The target is ferrous iron transport protein A from Eubacteriales.

Target sequence: MKENLHATKKANALCDLKKGQFGCVNGLDSSEGMNRRLQDIGLIEGTTVECVQLSPGGELAAYLVRGAVMALRTEDAAKVYINKM

Starting antibody Fv, with VH and VL each numbered sequentially: VH: DVQLQESGPSLVKPSQTLSLTCSVTGDSITSGAWSWIRKFPGNRLEYMGFVYDSKHKYYNPSLKSRISITRDTSKNQYYLDLNSVTTEDTATYYCANIPLDYWGQGTLVTVSA VL: DIVLTQSPATLSVTPGNSVSLSCRASQSLFIVLHWYQQKSHESPRLLIKYISELQSGIPSRFSGSGSGTDFTLSINSVETEDFGMYFCQQRLTDLTTFGGGTKLEIK

A model of the two together, with the target as the first chain:
């Protein structure tokens, strides 16, 4: 059962961005606590995100959000919905 | 491959609105976000802003409320409107995608009485 | 706004020689610093992204380096098609800014 129903119309997830690609945040599908934490650091609907680095093993990526860099595991980035830009 | 082409007037009078069109071919404008950049005499580049859709866009604060960037998905075009122009708005105007790896050829717009 | 200062403003070089172009930022950019070339009557062309990543199709004589606030574009063995303007660009937030440019011209 999904924790966040507003994400039922998803096209792409944040983890689908390759290095150099941009997305616009469309929703979050993590636990309530994690959603709150991601929103507090700027992952809210309408925010532009850029994938700036991928780990060699593909398990982690760095994302630029409003001047701040955050590292997310693929598992967590998969629950951030975006529209590709 | 994505191609962009600017069109519009080459001469605009002061106090009027500068209106330009960017025609995008090779991809749908709904699959990206699209920018306007201008180059002044003397080679200074200024980023003007981008549009993704009606709710997700960005405008350079230096252009305040003079700028509007919009799109028409049925024509696969996006637009620049810059209000109340002065001679200081004379520049070559470029359209480009948001990563700035695809650019139009540029169009010179002169603002003169 | 993040200011990018490029130096020198003009660099004269004989083809075959190597050059370095400087870009200094008013604050740290992490890795989001890119280089563009613009020849006369052409649009800008992306050369290098993320300080040092060569864009597809760009000759290997181009390279980028630097960190923090100090960045360099290097051209080994300049060729005649390399003359033109070079700009650095940053996009740490939604407001992209460009350096003032360096003109590379034949000596």
């Amino acid at each position: 059962m999904k924790e966040n129903l507003h994400a039922t119309k998803k096209a792409n997830a944040l983890c689908d961005l390759k290095k150099g690609q941009f997305g616009c945040v469309n929703g979050l599908d993590s636990s309530e606590g994690m959603n709150r934490r991601l929103q507090d650091i700027g992952l809210i609907e309408g925010t532009t995100v850029e994938c700036v680095q991928l780990s060699p093993g593909g398990e982690l990526a760095a994302y630029l959000v409003r001047g701040a860099v955050m590292a997310l595991r693929t598992e967590d980035a998969a629950k951030v919905y975006i529209n590709k830009m | 491959d994505v191609q962009l082409q600017e069109s519009g007037p080459s001469l605009v009078k002061p106090s009027q609105t500068l209106s330009l069109t960017c025609s995008v071919t090779g991809d749908s404008i709904t699959s990206g976000a699209w920018s306007w950049i201008r180059k002044f005499p003397g080679n200074r580049l200024e980023y003007m802003g981008f549009v993704y859709d009606s709710k997700h866009k960005y405008y350079n604060p230096s252009l305040k409320s003079r700028i509007s960037i919009t799109r028409d998905t049925s024509k696969n075009q996006y637009y620049l409107d810059l209000n109340s122009v002065t001679t200081e708005d004379t520049a070559t105007y470029y359209c480009a995608n948001i990563p700035l790896d695809y650019w139009g050829q540029g169009t010179l717009v002169t603002v003169s009485a | 706004d993040i200011v990018l200062t490029q130096s020198p403003a003009t660099l004269s070089v004989t083809p075959g020689n190597s050059v370095s172009l400087s870009c200094r930022a008013s604050q740290s950019l992490f890795i989001v610093l890119h280089w563009y070339q613009q020849k006369s009557h052409e649009s800008p062309r992306l050369l290098i992204k993320y300080i040092s990543e060569l864009q597809s199709g760009i000759p290997s004589r181009f390279s980028g380096s630097g960190s923090g606030t100090d960045f360099t574009l290097s051209i080994n063995s300049v060729e005649t098609e390399d003359f033109g303007m070079y700009f650095c660009q940053q996009r740490l937030t939604d407001l992209t800014t460009f350096g003032g440019g360096t003109k590379l011209e034949i000596k």

Every structure and binding outcome here is a model's prediction, and none has been measured in the lab.

Round 1 mutates VH Ser31 to Leu, VH Gly32 to Lys and VH Tyr52 to Leu. The first two graze the target's C-terminal end, while the tyrosine rests on target Asn83 and Met85. What is the effect on binding?

Result: Unfavourable; predicted binding suffers badly, and the start remains the parent sequence. The model cannot place the variant reliably, and the three mutations cannot be judged separately.

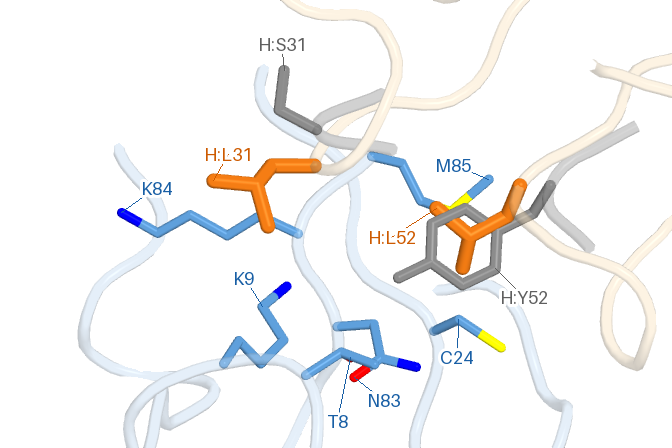
VH Tyr52 to Leu and Ser31 to Leu near target Cys24, Asn83 and Met85, with old side chains gray, new ones orange and target residues blue. Dashes in these pictures mark polar contacts in a single prediction; some don't hold up in repeat predictions, and the text doesn't count them.

Round 2 mutates VH Tyr52 to Phe, VH His56 to Asn and VH Ile98 to Leu. On the target, the tyrosine touches Asn83 and Met85, the histidine Cys24 and Gly46, and the isoleucine Phe22. True or false: would this boost affinity?

Result: True, predicted affinity goes up, and this becomes the parent sequence. VH Phe52 spans target Cys24, Asn83, Lys84 and Met85, VH Asn56 keeps target Cys24, and VH Leu98 reaches both target Phe22 and Met85. A backbone hydrogen bond forms between VH Ala33 and target Met85, while one between VL Leu92 and target Gly67 disappears. Together, the mutations probably enclose the target's tail more snugly.

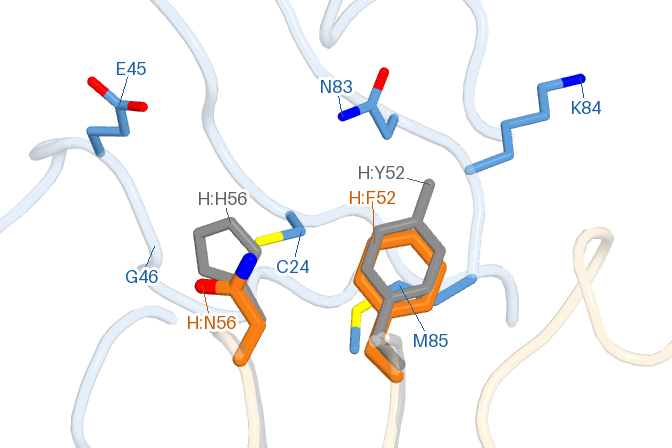
VH Tyr52 to Phe and His56 to Asn near target Cys24, Gly46 and Met85.

Round 3 mutates VL Thr96 to Trp in CDR-L3, where the threonine makes no lasting target contact. Does binding drop?

Result: No, modelled binding climbs, and the mutation is kept. The tryptophan lies against target Phe22, taking over that contact from VL Arg91. Its broad ring likely covers an aromatic surface that threonine is too short to reach.

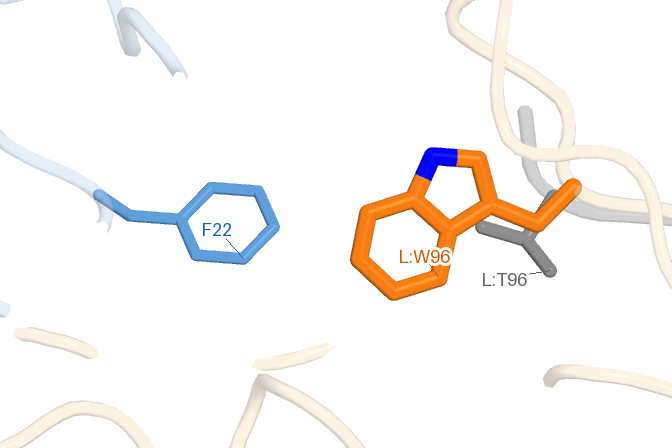
VL Thr96 to Trp beside target Phe22.

Round 4 mutates VH Phe52 to Asp, VH Pro99 to Ala and VL Tyr50 to Ile. On the target, the phenylalanine covers Cys24 and the tail, the proline meets Phe22, and the tyrosine touches Lys19, Gly20, Glu50 and Val52. Gain, loss or neutral?

Result: A large predicted loss, so the parent sequence stands. The antibody docks differently, with VH Asp52 forming a salt bridge to target Arg66, VH Ala99 on target Gly67 and VL Ile50 on target Val69. Removing two well-connected rings plausibly undoes the original fit.

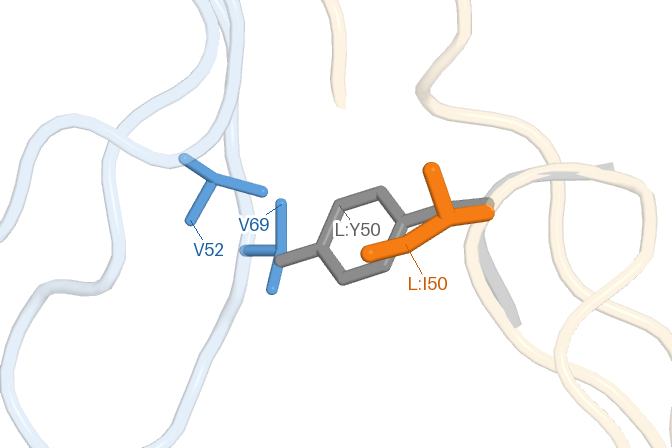
VL Tyr50 to Ile near target Val52 and Val69, with the parent overlaid on the variant's pose.

Round 5 mutates VL Leu92 to Asp, replacing a CDR-L3 side chain that leans on target Leu64. How does binding respond?

Result: Unfavourably; computed binding suffers heavily, and the leucine stays. The aspartate only skims target Leu64 and Gly67. VL Arg91 pairs with target Glu50 and replaces VL Trp96 on target Phe22, while VH Leu98 loses target Met85. A charge probably sits poorly beside this greasy patch, where it would have to shed water.

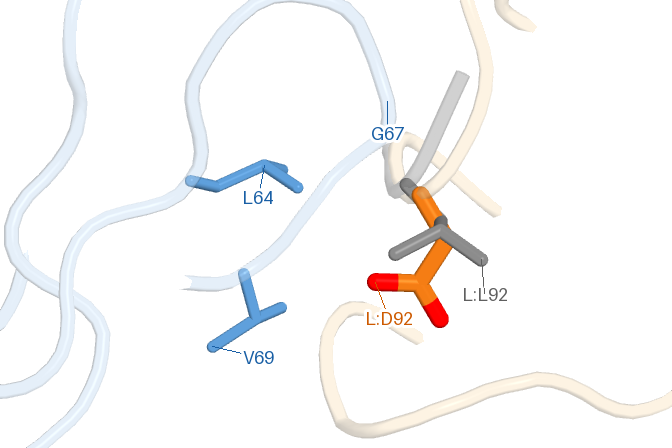
VL Leu92 to Asp near target Leu64, Gly67 and Val69.

Round 6 mutates VH Leu98 to Lys and VL Trp96 to Thr. Both old residues touch target Phe22, and the leucine also meets target Met85. Is it true that affinity would rise?

Result: False; predicted affinity goes down, and neither is kept. The lysine retains both contacts, but the threonine leaves target Phe22 to VL Arg91, and VH Ala33 loses its hydrogen bond. Given round 3, the missing tryptophan is a likely contributor.

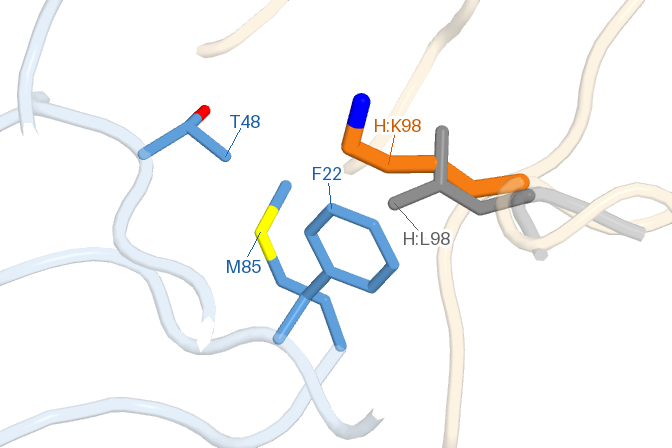
VH Leu98 to Lys near target Phe22, Thr48 and Met85.

Round 7 mutates VH Pro99 to Ala in CDR-H3 and VL Val32 to Leu in CDR-L1. The proline sits against target Phe22, while the valine just brushes target Glu50, Val52 and Leu64. Does binding fall?

Result: No, it climbs in the prediction, and both join the parent sequence. VL Leu32 settles against target Leu64, although VH Ala99 hardly reaches target Phe22 and VL Phe30 loses target Val52. The longer leucine may fill a hydrophobic gap, but neither mutation is tested alone.

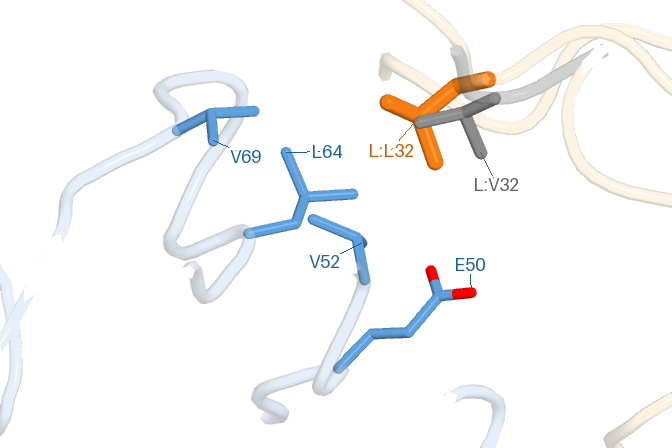
VL Val32 to Leu near target Glu50, Val52 and Leu64.

Round 8 mutates VL Leu32 to Tyr, VL Lys49 to Leu and VL Tyr50 to Arg. The leucine contacts target Leu64, the framework lysine grazes target Gly20, and the tyrosine hydrogen bonds to target Glu50. Is this a gain, a loss or neutral?

Result: A steep loss in predicted binding, and all three are discarded. No dependable pose emerges. Crowding at VL position 32 and the lost ring at VL position 50 are both possible causes.

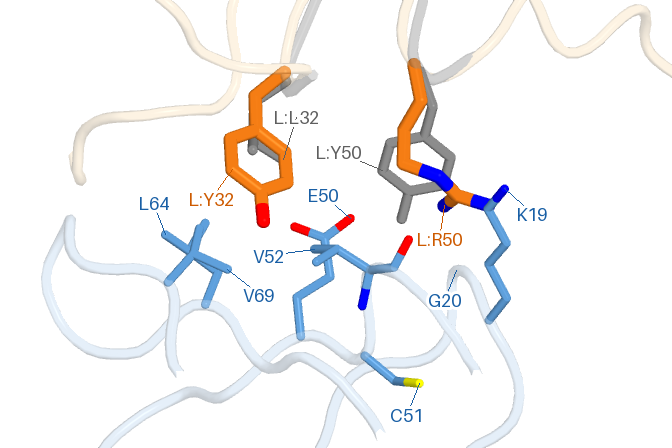
VL Tyr50 to Arg and Leu32 to Tyr, overlaid on the parent's pose near target Lys19, Glu50 and Leu64.

Round 9 mutates VH Asp53 to Asn and VH Leu98 to Lys. The aspartate has no regular target partner, and the leucine touches target Phe22 and Met85. What happens to binding?

Result: Neutral; predicted binding is about unaltered, and the parent sequence stays. VH Asn53 remains out of contact, while VH Lys98 keeps only target Phe22. Lysine's hydrocarbon stem may stand in for leucine, which further implicates the lost tryptophan in round 6.

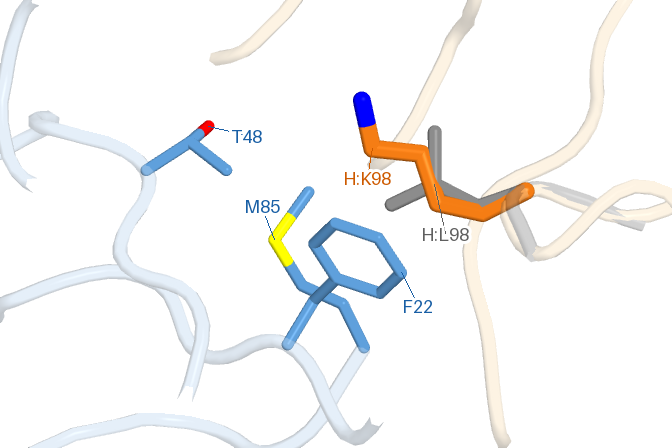
VH Leu98 to Lys beside target Phe22, Thr48 and Met85.

Round 10 mutates VL Tyr50 to Phe. This CDR-L2 tyrosine lies across target Lys19, Gly20 and Val52 and hydrogen bonds to target Glu50. True or false: would affinity increase?

Result: False; modelled affinity goes down sharply, so tyrosine is retained. The pose shifts, leaving the phenylalanine without a stable contact. Only a hydroxyl has been removed, which suggests that its bond to target Glu50 helps hold the antibody in register.

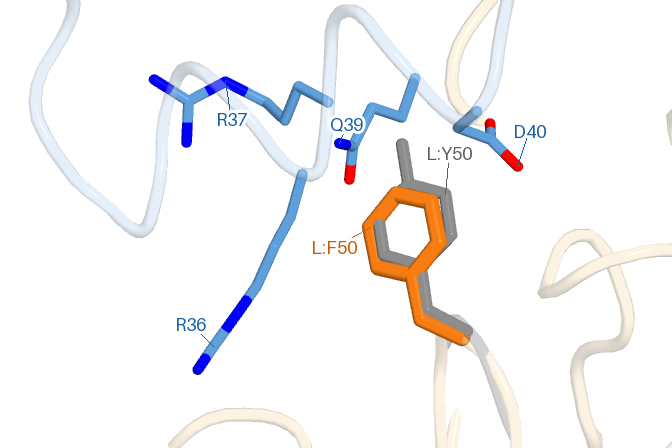
VL Tyr50 to Phe with target Arg36, Arg37, Gln39 and Asp40, the parent overlaid on the variant's pose.

Round 11 mutates VH Ala33 to Trp and VH Leu98 to Ile. The alanine nestles against target Met85 and bonds to its backbone, and the leucine touches target Phe22 and Met85. Does binding weaken?

Result: Yes, predicted binding drops a long way, and the pair is dropped. The model finds no convincing pose. Since the starting design accommodates VH Ile98, the likelier culprit is tryptophan crowding the target's tail.

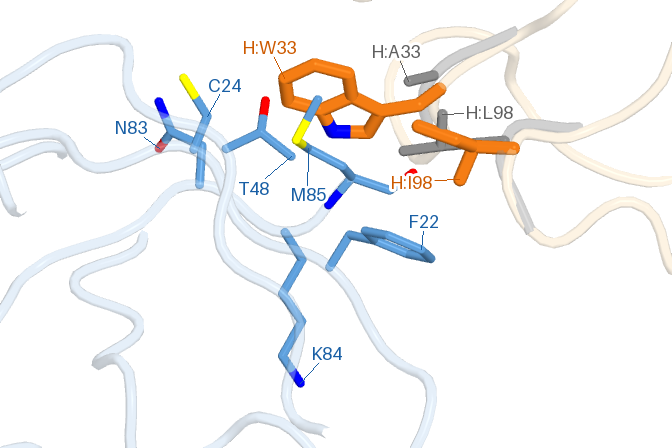
VH Ala33 to Trp and Leu98 to Ile, overlaid on the parent's pose near target Phe22 and Met85.

Round 12 mutates VH Gly32 to Asn in CDR-H1, where the glycine lightly touches target Met85. Which label fits: gain, loss or neutral?

Result: Neutral in the prediction, so glycine stays. The asparagine makes fuller contact with target Met85, a reminder that added contact need not bring a benefit.

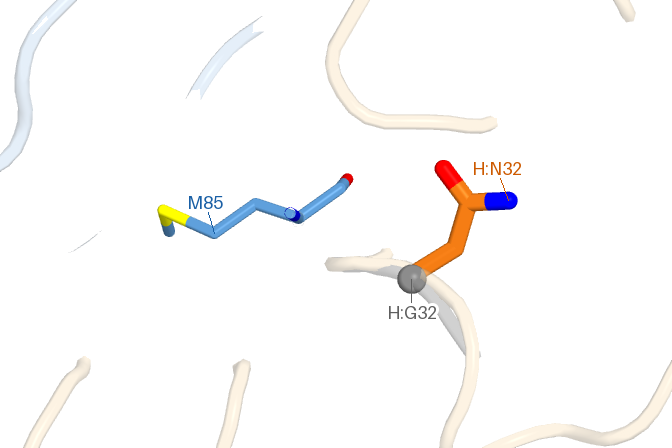
VH Gly32 to Asn beside target Met85.

Round 13 mutates VH Phe50 to Ser and VL Arg91 to Val. The phenylalanine presses on target Met85, and the arginine skims target Phe22, Glu50 and Leu64. How is binding affected?

Result: Unfavourably; computed binding suffers greatly, and neither carries forward. With no trustworthy pose, we can only suspect that two smaller side chains leave the interface underfilled.

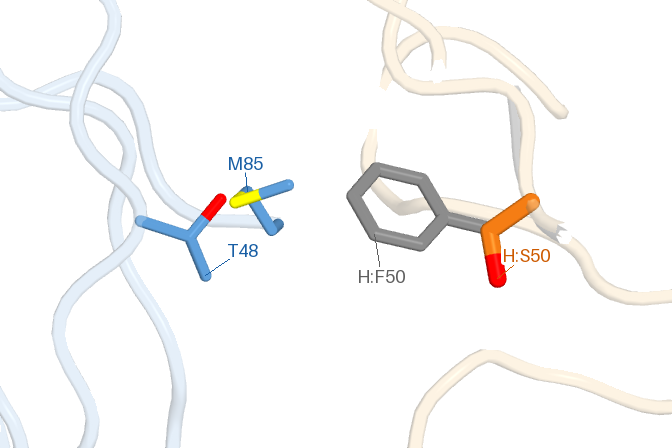
VH Phe50 to Ser, overlaid on the parent's pose near target Thr48 and Met85.

Round 14 mutates VL Ile51 to Val, at a CDR-L2 position with no persistent target contact. True or false: would this raise affinity?

Result: False; predicted affinity stays about level, and the parent sequence is unchanged. Valine does not engage the target either, so the missing carbon probably matters little.

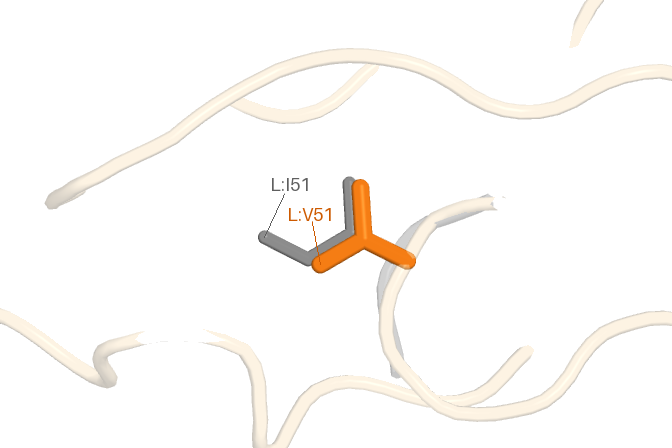
VL Ile51 to Val, with no target residue near enough to draw.

Round 15 mutates VL Ile31 to Leu and VL Leu32 to Phe. The former residue brushes target Val52 and Gln53, and the latter rests on target Leu64. Does binding decline?

Result: Yes, modelled binding drops steeply, and both are set aside. No reliable pose is found. As in round 8, a ring at VL position 32 may be too bulky, though neither round isolates it.

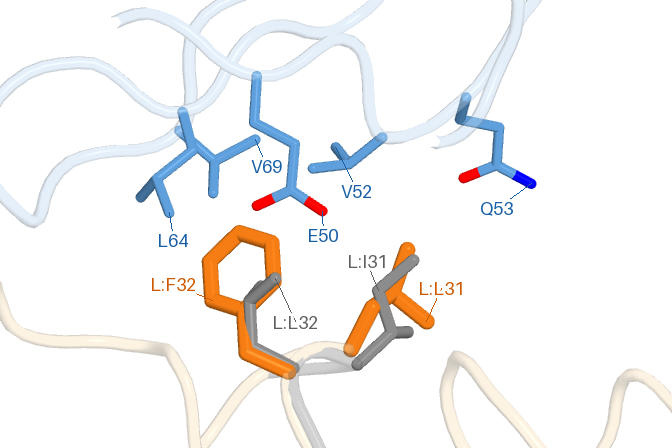
VL Leu32 to Phe and Ile31 to Leu, overlaid on the parent's pose near target Val52, Gln53 and Leu64.

Round 16 mutates VL Leu32 to Arg and VL Leu92 to Tyr. The first leucine contacts target Leu64, while the second now only grazes target Leu64 and Gly67. Gain, loss or neutral for binding?

Result: A large predicted loss, so both leucines stay. The model cannot settle on a pose. Larger, more polar side chains may fit badly around target Leu64.

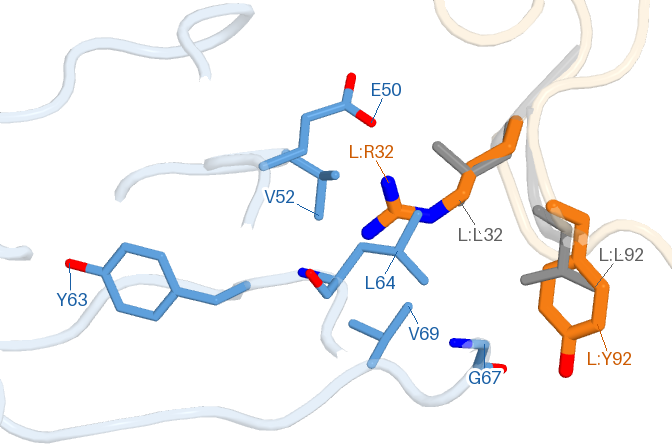
VL Leu32 to Arg and Leu92 to Tyr, overlaid on the parent's pose near target Leu64, Gly67 and Val69.

Round 17 mutates VL Phe30 to Tyr, in a CDR-L1 spot that touches target Val69. What does this do to binding?

Result: Neutral; expected binding is essentially unaltered, and phenylalanine stays. Tyrosine keeps the same contact, so the ring likely does the same job with or without a hydroxyl.

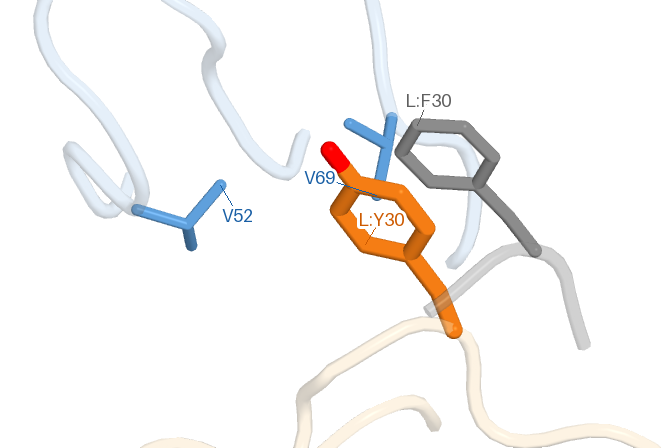
VL Phe30 to Tyr near target Val52 and Val69.

Round 18 mutates VL Arg91 to Ile. This CDR-L3 arginine has only glancing contact with target Phe22, Glu50 and Leu64. True or false: would affinity improve?

Result: False; predicted affinity goes far down, and arginine is retained. Isoleucine still skims target Glu50 and Leu64, and VL Leu92 closes onto target Gly67. These contacts do not explain so large a drop, though lost charge attraction to target Glu50 might.

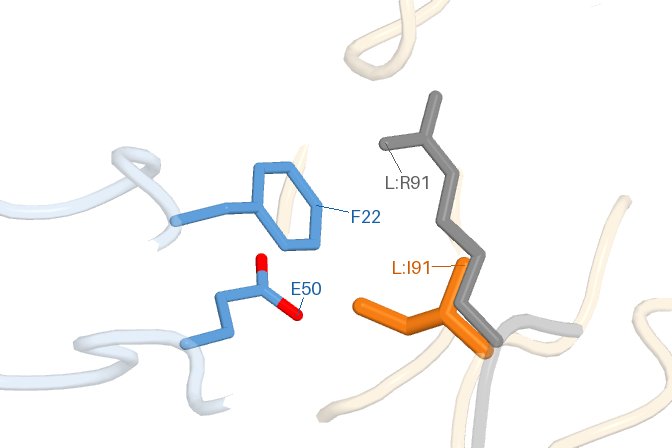
VL Arg91 to Ile near target Phe22 and Glu50.

The best design is the one from round 7, predicted to bind far better than the start and with a confidently modelled interface. In VH it carries Tyr52 to Phe, His56 to Asn, Ile98 to Leu and Pro99 to Ala, and in VL, Val32 to Leu and Thr96 to Trp.

Final sequence: VH: DVQLQESGPSLVKPSQTLSLTCSVTGDSITSGAWSWIRKFPGNRLEYMGFVFDSKNKYYNPSLKSRISITRDTSKNQYYLDLNSVTTEDTATYYCANLALDYWGQGTLVTVSA VL: DIVLTQSPATLSVTPGNSVSLSCRASQSLFILLHWYQQKSHESPRLLIKYISELQSGIPSRFSGSGSGTDFTLSINSVETEDFGMYFCQQRLTDLWTFGGGTKLEIK

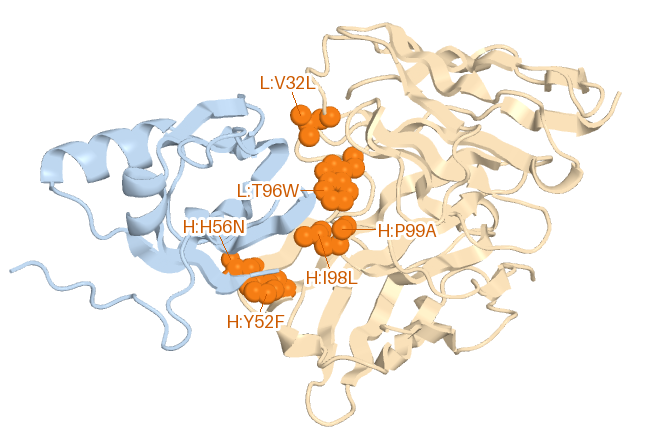
The whole final complex, with the target pale blue, the binder pale orange and side chains that differ from the start as orange spheres.

For this target, the predictions favour a hydrophobic cradle around its Met85, built from a small VH Ala33, aromatic VH Phe50 and Phe52, and VH Leu98. They also favour VL Trp96 against target Phe22, and medium aliphatic side chains at VL positions 32 and 92 near target Leu64. On the polar side, they strongly prefer VL Tyr50, with its hydroxyl bonded to target Glu50, and VL Arg91, despite its faint contacts. VL Glu53 adds a salt bridge to target Lys19, though its worth is untested.

The models tolerate either Phe or Tyr at VL position 30, against target Val69. The clearest things to avoid are aspartate at VL position 92 and the loss of VL Tyr50 or VL Arg91. Less certainly, since the evidence comes from combined mutations, the predictions also disfavour bulky residues at VH position 33 or VL position 32, and removing the rings at VH positions 50 and 52.